The target was the transcriptional regulator MraZ from Acidobacteriota.

Target sequence: MDWLSEAASRSILQGVAMFRGSADARIDEKGRFKVPSKFRDVLLKGFGPKVFLTSYGPPSMRLYPLAEWILIEDALRRNHWGDDPRVQQFLRTVDLYGDEQEIDPQGRVLIHPRLRKHTRMNGDVVVLGHPTNLLEIWNEELLMQIQEKEPLGDETIRFVSGILREARHGNGAPPRPGDGPGGGGVPPG

Starting minibinder: SDDSSDDLLKAAKLIREIIRYMQYIAMQGNLEDIKGWYKEAMKAIKALLKIFKKNKENRKFAKERKKVVKEVYKEQMKRVKKEEKKKKQ

The two are predicted to dock like this:
């Protein structure tokens, strides 16, 4: 039995893993969300405690590391997209529900009332990690109802399978150090 | 677009790069590539420190990221060296 290997898996390398998979959590009576331990080290050690909470639409909430949200805002506000009515509507909505917060050392953050009501952030929730550096939080009951009504269908599976077959023709290896400007590759978006 | 807004954007880009470089380090199975990505991560850390030089809390954040990068590097070097030694036996 390799107990040193288990200690290493709880080491700093775990803190640089991607957001991936799911975890259960609760929203307390005060509206506080505690980031599950599965994602907490990734968030705090990789990005730091500053986050942006918002919603793209009920019934889900999104938690972005602040640095990631700044890049999203830049992409939407620069290059004249700020004049597009659809972008304006999107930004108005995410700002209406949006709140810049700092997660405490225990990984907790208060969800302000407008966002909490909009997303039904109370009681049991499911936290989904996305490799694009965000957490998506759903009321558990509502998510399970959506999954029951709209199960993953064969048409969607076939579509995704086609994408995966095409990806096998591409090179998925990470770039080598020193390639291109800044020396780093840009991950797929 | 004032200079502080541009600095914030540059810092956000660097923070994303540093995380990606650390992830690349953690994926490597050979010592040379680990060292290469560490070098790139430290370049990004240096640039971040320059942007954050005048703000105490921002300097602290950047120094903490530097510490994390170093710890990731040490741990991955340790793992790969152990695996190479195991394969030779």
């Amino acid at each position: 039995m390799d107990w040193l290997s288990e200690a290493a898996s709880r080491s700093i390398l775990q803190g640089v893993a991607m957001f991936r998979g799911s975890a259960d959590a609760r929203i307390d009576e005060k509206g506080r969300f505690k980031v599950p331990s599965k994602f907490r080290d990734v968030l705090l050690k990789g990005f730091g405690p500053k986050v942006f909470l918002t919603s793209y639409g009920p019934p889900s909430m999104r938690l972005y590391p602040l640095a990631e949200w700044i890049l999203i805002e830049d992409a939407l506000r620069r290059n004249h997209w700020g004049d597009d009515p659809r972008v304006q509507q999107f930004l108005r909505t995410v700002d209406l529900y949006g709140d810049e917060q700092e997660i405490d050392p225990q990984g907790r953050v208060l969800i302000h009332p407008r966002l909490r009501k909009h997303t039904r952030m109370n009681g049991d929730v499911v936290v989904l990690g996305h490799p694009t550096n965000l957490l998506e939080i759903w009321n558990e009951e509502l998510l399970m109802q959506i999954q029951e009504k709209e199960p993953l269908g064969d048409e969607t599976i076939r579509f995704v399978s086609g994408i995966l077959r095409e990806a096998r023709h591409g090179n998925g290896a990470p770039p080598r150090p020193g390639d291109g400007p800044g020396g780093g590759g840009v991950p797929p978006g | 677009s004032d200079d502080s807004s541009d600095d914030l954007l540059k810092a956000a880009k660097l923070i994303r790069e540093i995380i990606r470089y650390m992830q690349y380090i953690a994926m490597q199975g050979n010592l040379e590539d680990i060292k290469g990505w560490y070098k790139e991560a430290m370049k990004a850390i240096k640039a971040l420190l320059k942007i954050f030089k005048k703000n105490k809390e921002n300097r602290k954040f950047a120094k903490e990221r530097k510490k994390v990068v170093k710890e990731v590097y040490k741990e991955q070097m340790k793992r790969v060296k152990k695996e190479e030694k195991k394969k030779k036996q």

All structures and binding effects described here were computed rather than measured.

## Glutamate at position 8

The first variant put glutamate in place of binder Leu8, which rested against target Ile70 from the first helix. The predicted outcome was a gain in binding. Glu8 touched the same isoleucine, so the contacts did not explain the gain. This variant became the template, the best design so far and the base for further swaps.

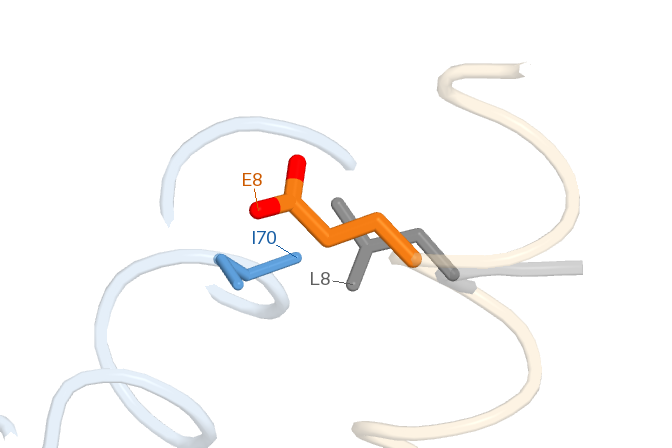
Glutamate (orange) in place of binder Leu8 (gray), with target Ile70 (blue). Here and below, any dashes link polar atoms that lie close in one sampled model; the discussion ignores those that don't recur across predictions.

## Phenylalanine at position 23

Next came phenylalanine in place of binder Gln23, which lay against target Val16. Computed against the template, the result was strongly negative for binding. No reliable bound arrangement emerged, leaving no contacts to inspect. The rigid ring may have been too bulky for this spot.

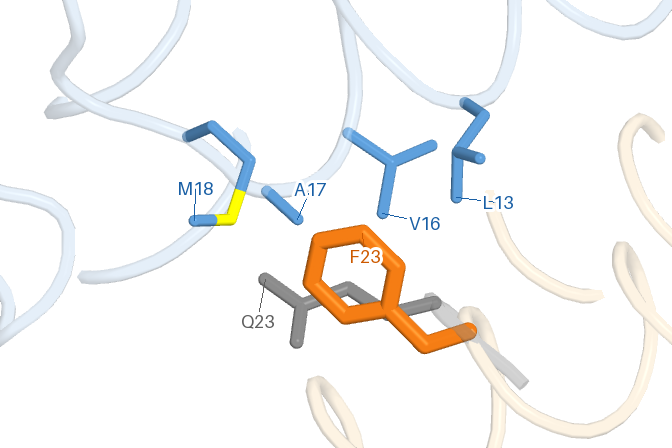
Phenylalanine in place of binder Gln23, with target Leu13, Val16, Ala17 and Met18.

## Positions 8, 20 and 71

This variant combined valine in place of binder Glu8, tryptophan in place of Arg20 and alanine in place of Glu71. On the target, the old residues respectively touched Ile70, grazed Met18 and touched Ile12. The variant was predicted to bind worse. Val8 and Ala71 kept those partners and Trp20 reached target Pro181, so no single swap stood out as the cause.

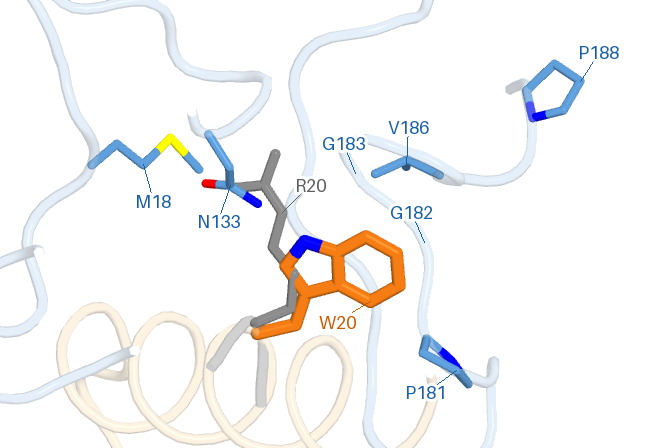
Tryptophan in place of binder Arg20, with target residues including Met18 and Pro181.

## Leucine at position 65

Leucine went in place of binder Arg65, a third-helix residue hydrogen-bonded to the backbone of target Lys45. Against the template, this was predicted to leave a poorer binder. Leu65 only brushed target Lys45 and Gly46. In these surroundings, it probably offered too little packing to repay the lost bond.

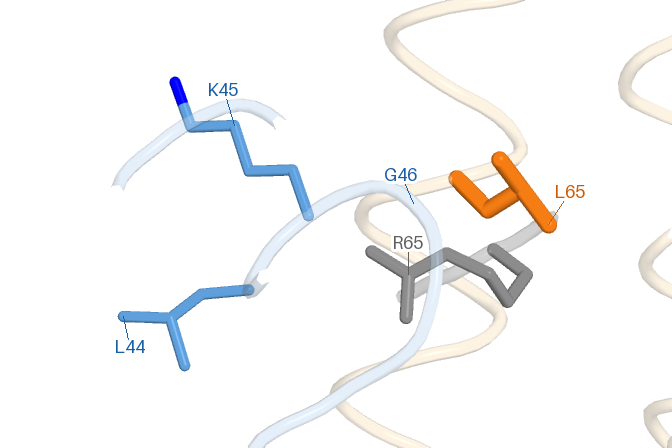
Leucine in place of binder Arg65, with target Leu44, Lys45 and Gly46.

## Alanine at position 72

Alanine in place of binder Val72 shortened a side chain that sat against target Ile12 and Val16. The modelled outcome was a loss of binding. Ala72 scarcely reached Val16, suggesting that a lone methyl group was too small to cover this hydrophobic patch.

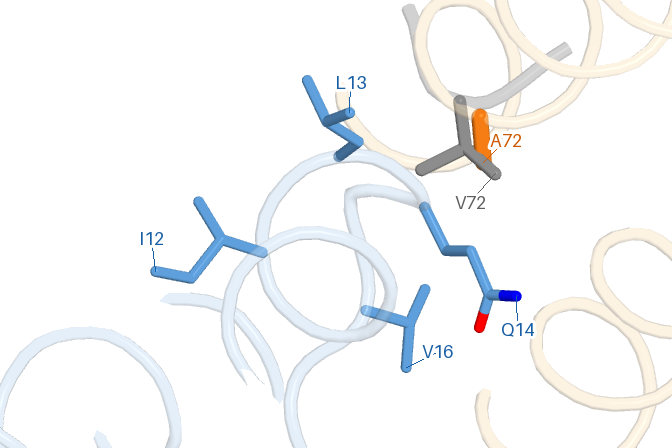
Alanine in place of binder Val72, with target Ile12, Leu13, Gln14 and Val16.

## Arginine at position 75

Arginine in place of binder Glu75 reversed the charge of a residue lying along target Ile12 and Leu13. The computed comparison with the template was negative for binding. Arg75 just grazed target Ser9, the binder shifted, and its Met22 lost target Val16. Either the added length or the positive charge may have unsettled the local packing.

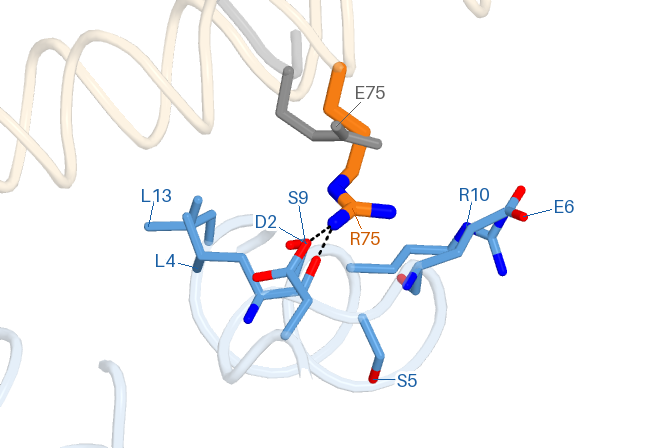
Arginine in place of binder Glu75, with target residues including Ser9, Arg10 and Leu13.

## Aspartate at position 16

Aspartate went in place of binder Arg16, which formed a salt bridge with target Glu68 and leaned on target Leu71. The variant was predicted to bind far worse, and it could not be placed on the target with confidence. A short acid would likely turn attraction to Glu68 into repulsion, while also giving up the packing of arginine's long stem.

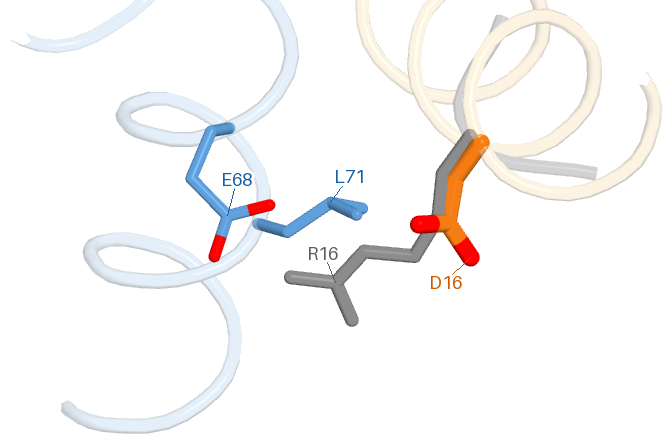
Aspartate in place of binder Arg16, with target Glu68 and Leu71.

## Positions 8, 13 and 33

Here the binder took aspartate in place of Glu8, glutamine in place of Lys13 and asparagine in place of Asp33. On the target, the originals respectively touched Ile70, skimmed Leu71 and touched Pro177. Together, the swaps were predicted to make a poorer binder than the template. Gln13 and Asn33 kept those contacts, while the shorter Asp8 hardly reached Ile70. That lost reach may have mattered, but it was not tested alone.

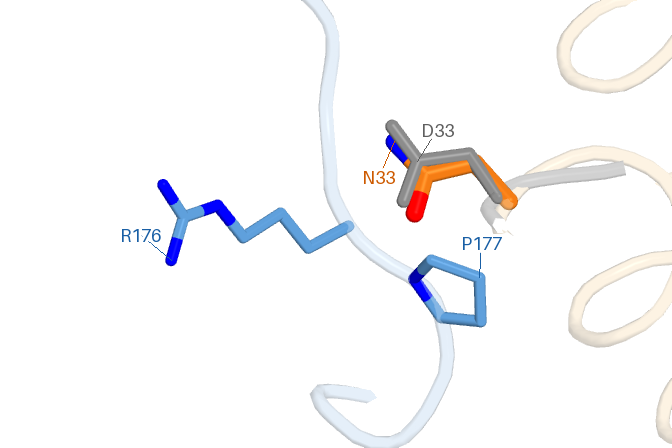
Asparagine in place of binder Asp33, with target Arg176 and Pro177.

## Tyrosine at position 15

Tyrosine was tried in place of binder Ile15, which nestled against target Ala67. The outcome was a predicted drop in binding. Tyr15 still met Ala67, but the binder moved on the target, perhaps to accommodate a ring where a compact side chain had fitted.

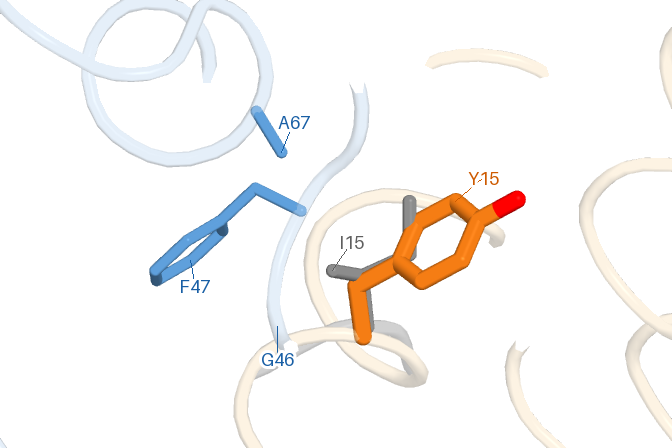
Tyrosine in place of binder Ile15, with target Gly46, Phe47 and Ala67.

## Aspartate at position 37

Aspartate went in place of binder Trp37, a second-helix residue that covered target Pro175, Arg176 and Pro177 and hydrogen-bonded to the Pro175 backbone. Computed against the template, binding was about flat, and the swap was not kept. Asp37 had no lasting contact, the binder shifted, and its Tyr24 and Met27 lost target Pro175 and Pro174. This proline-rich loop apparently contributed less than its contacts implied.

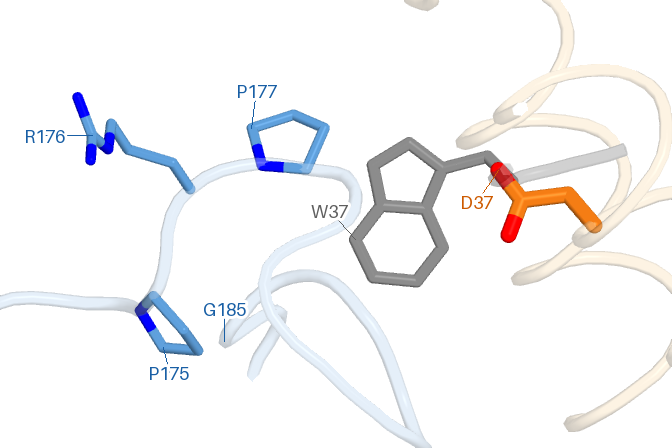
Aspartate in place of binder Trp37, with target Pro175, Arg176, Pro177 and Gly185.

## Aspartate at position 26

This variant had aspartate in place of binder Ala26, which lightly touched target Leu13 and Val16. It was expected to bind worse. Asp26 hydrogen-bonded to target Ser11 and pressed against Leu13, but the binder shifted, parting its Met22 from target Val16 and its Glu75 from Leu13. A charge beside this greasy patch probably cost more than the bond returned.

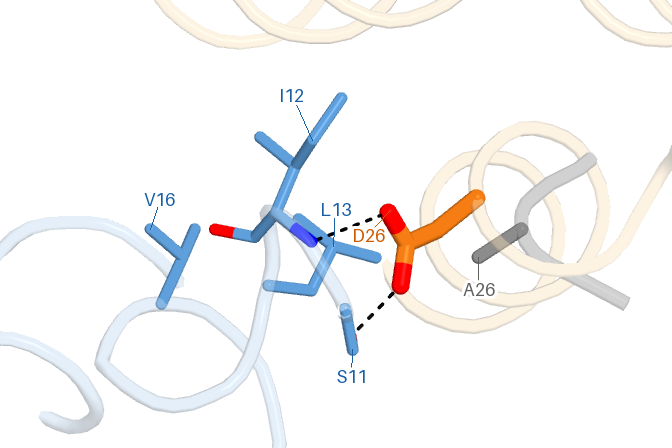
Aspartate in place of binder Ala26, with target Ser11, Ile12, Leu13 and Val16.

## Tyrosine at position 68

Tyrosine in place of binder Val68 enlarged a residue that only skimmed target Ile12 and Lys45. Against the template, this was predicted to give a better binder. Tyr68 lay against target Gly15, Val16 and Lys45 and hydrogen-bonded to the backbone of Ile12, Gly15 and Val16. Its ring seemed to fill a gap while carrying a hydroxyl to the main chain. This became the template.

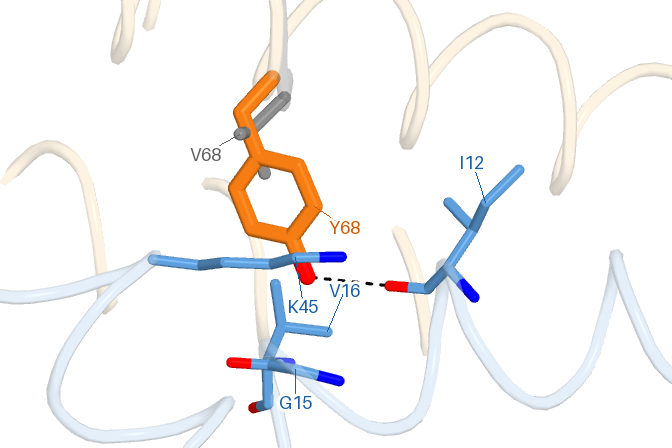
Tyrosine in place of binder Val68, with target Ile12, Gly15, Val16 and Lys45.

## Glutamate at position 23

Glutamate went in place of binder Gln23, which now both touched target Val16 and hydrogen-bonded to its backbone. The predicted outcome was a large loss of binding. Glu23 touched target Val16 and Met18 but made no such bond. Since the side chains are alike in size, the likely problem was trading a neutral hydrogen-bond donor for a charge among hydrophobic neighbours.

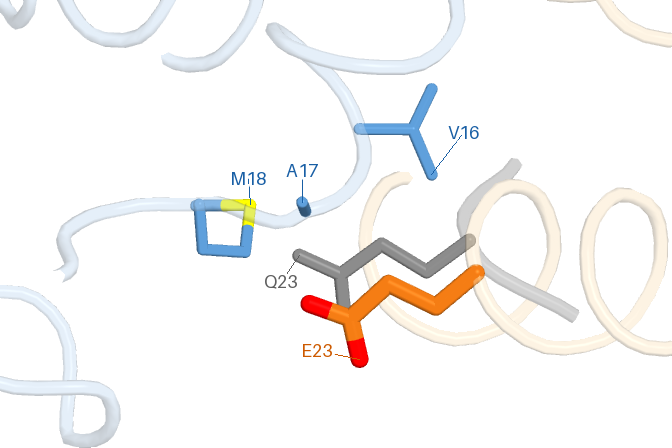
Glutamate in place of binder Gln23, with target Val16, Ala17 and Met18.

## Lysine at position 20

Next was lysine in place of binder Arg20, which had no consistent target partner. The computed result was roughly level with the template, which stayed unchanged. Lys20 found no partner either, and keeping the charge at an unengaged position plausibly changed little.

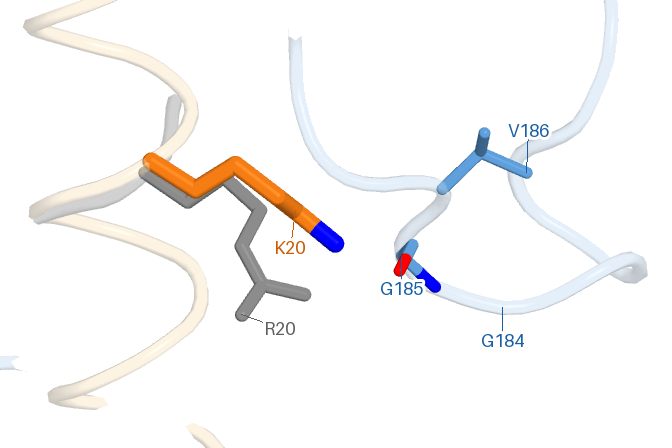
Lysine in place of binder Arg20, with target Gly184, Gly185 and Val186.

## Positions 2, 19 and 76

The binder received glutamate in place of Asp2, asparagine in place of Ile19 and serine in place of Gln76. Asp2 had no stable contact, Ile19 rested on target Gly46 and Phe47, and Gln76 grazed target Leu13. The variant was predicted to bind about as well and was not kept. Asn19 hydrogen-bonded to the Gly46 backbone but lost Phe47, while Glu2 and Ser76 held no contact. Gains and losses may have cancelled.

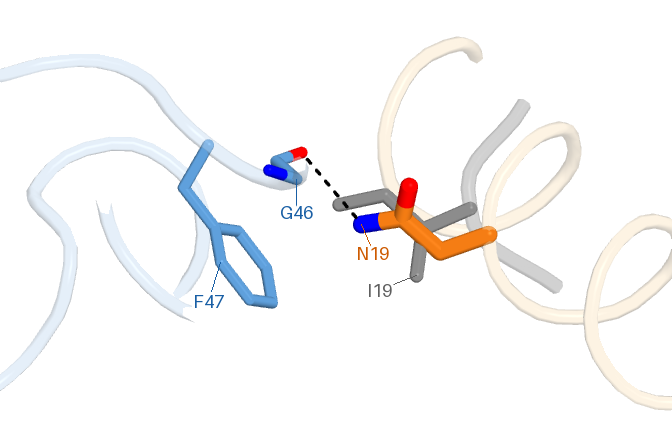
Asparagine in place of binder Ile19, with target Gly46 and Phe47.

## Threonine at position 68

Threonine went in place of binder Tyr68, which spanned from target Lys45 to the backbone of Ile12, Gly15 and Val16. Against the template, this was predicted to leave a far poorer binder. Thr68 made only faint contact with Val16, and the hydrogen bonds vanished. A hydroxyl was apparently little use without tyrosine's reach and bulk.

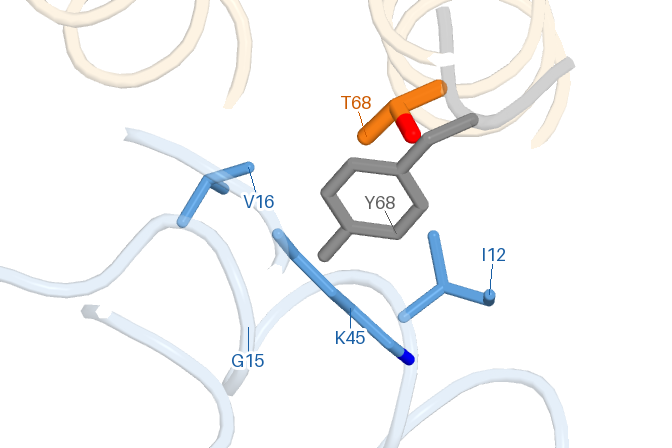
Threonine in place of binder Tyr68, with target Ile12, Gly15, Val16 and Lys45.

## Positions 19, 61 and 65

This variant put asparagine in place of binder Ile19, tryptophan in place of Phe61 and leucine in place of Arg65. Ile19 had touched target Gly46 and Phe47, Phe61 had touched target Phe47 and Gly48, and Arg65 had bonded to the backbone of target Lys45. The outcome was a predicted gain in binding, and all three swaps entered the template.

Asn19 and Trp61 hydrogen-bonded to the target backbone at Gly46 and Leu44 respectively, and all three new residues gathered against Gly46. Glycine has no side chain, which may have let them approach closely. Leu65 alone had been unfavorable in an earlier template, hinting that its effect depended on its neighbours, but no single swap could be credited.

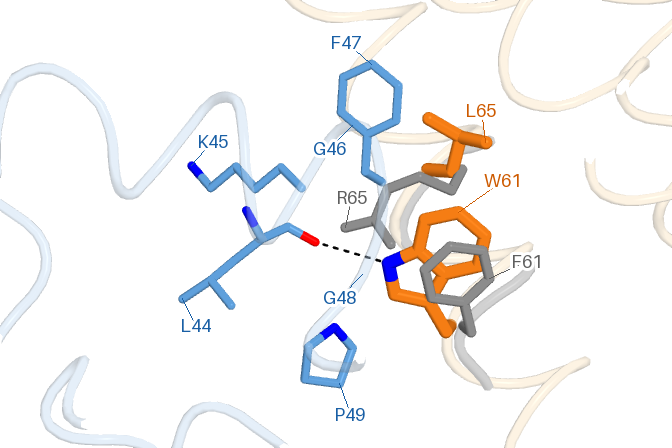
Tryptophan and leucine in place of binder Phe61 and Arg65, with target Leu44 through Pro49.

## Methionine at position 76

Methionine went in place of binder Gln76, which just brushed target Leu13. Computed against the template, binding was essentially flat, so the swap was dropped. Met76 did settle against Leu13, but the added contact may have been too exposed to matter.

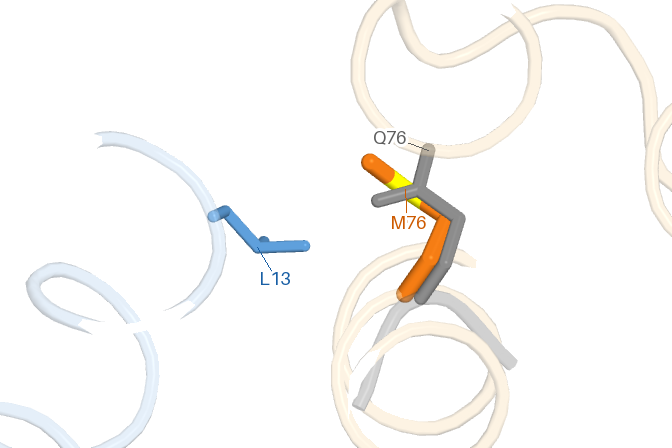
Methionine in place of binder Gln76, with target Leu13.

## What MraZ wanted from a binder

The best design carried Glu8, Asn19, Trp61, Leu65 and Tyr68. It was predicted to bind far better than the start, with a confidently modelled interface.

Final sequence: SDDSSDDELKAAKLIREINRYMQYIAMQGNLEDIKGWYKEAMKAIKALLKIFKKNKENRKWAKELKKYVKEVYKEQMKRVKKEEKKKKQ

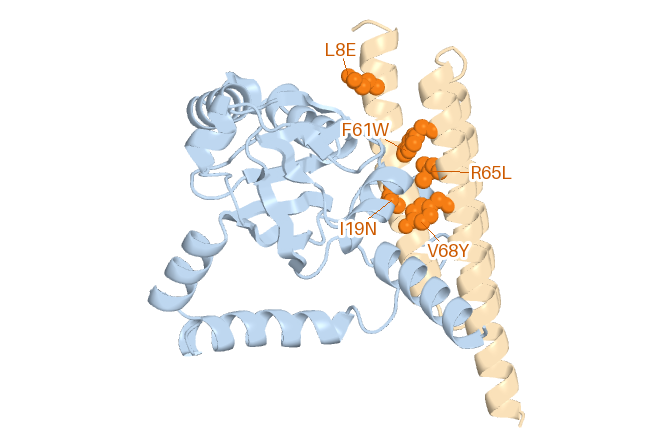
The final complex, with the target pale blue, the binder pale orange and the changed side chains as orange spheres.

The predictions favored a long, positive side chain at binder position 16, facing target Glu68, and a neutral amide at 23, beside target Val16. At 68 they favored tyrosine over short side chains, although its backbone bonds were absent from the final model, where it rested on target Lys45 and Gly46. Around that glycine, they favored binder Asn19, Trp61 and Leu65 as a set. Glutamate suited binder positions 8 and 75, and branched hydrophobic residues suited 15 and 72.

On the binder, the predictions argued against acids at 16, 23 and 26, aromatic rings at 15 and 23, arginine at 75, and smaller side chains at 68 and 72. They showed little reward for gripping the target's proline-rich loop through Trp37, or for extra packing at position 76.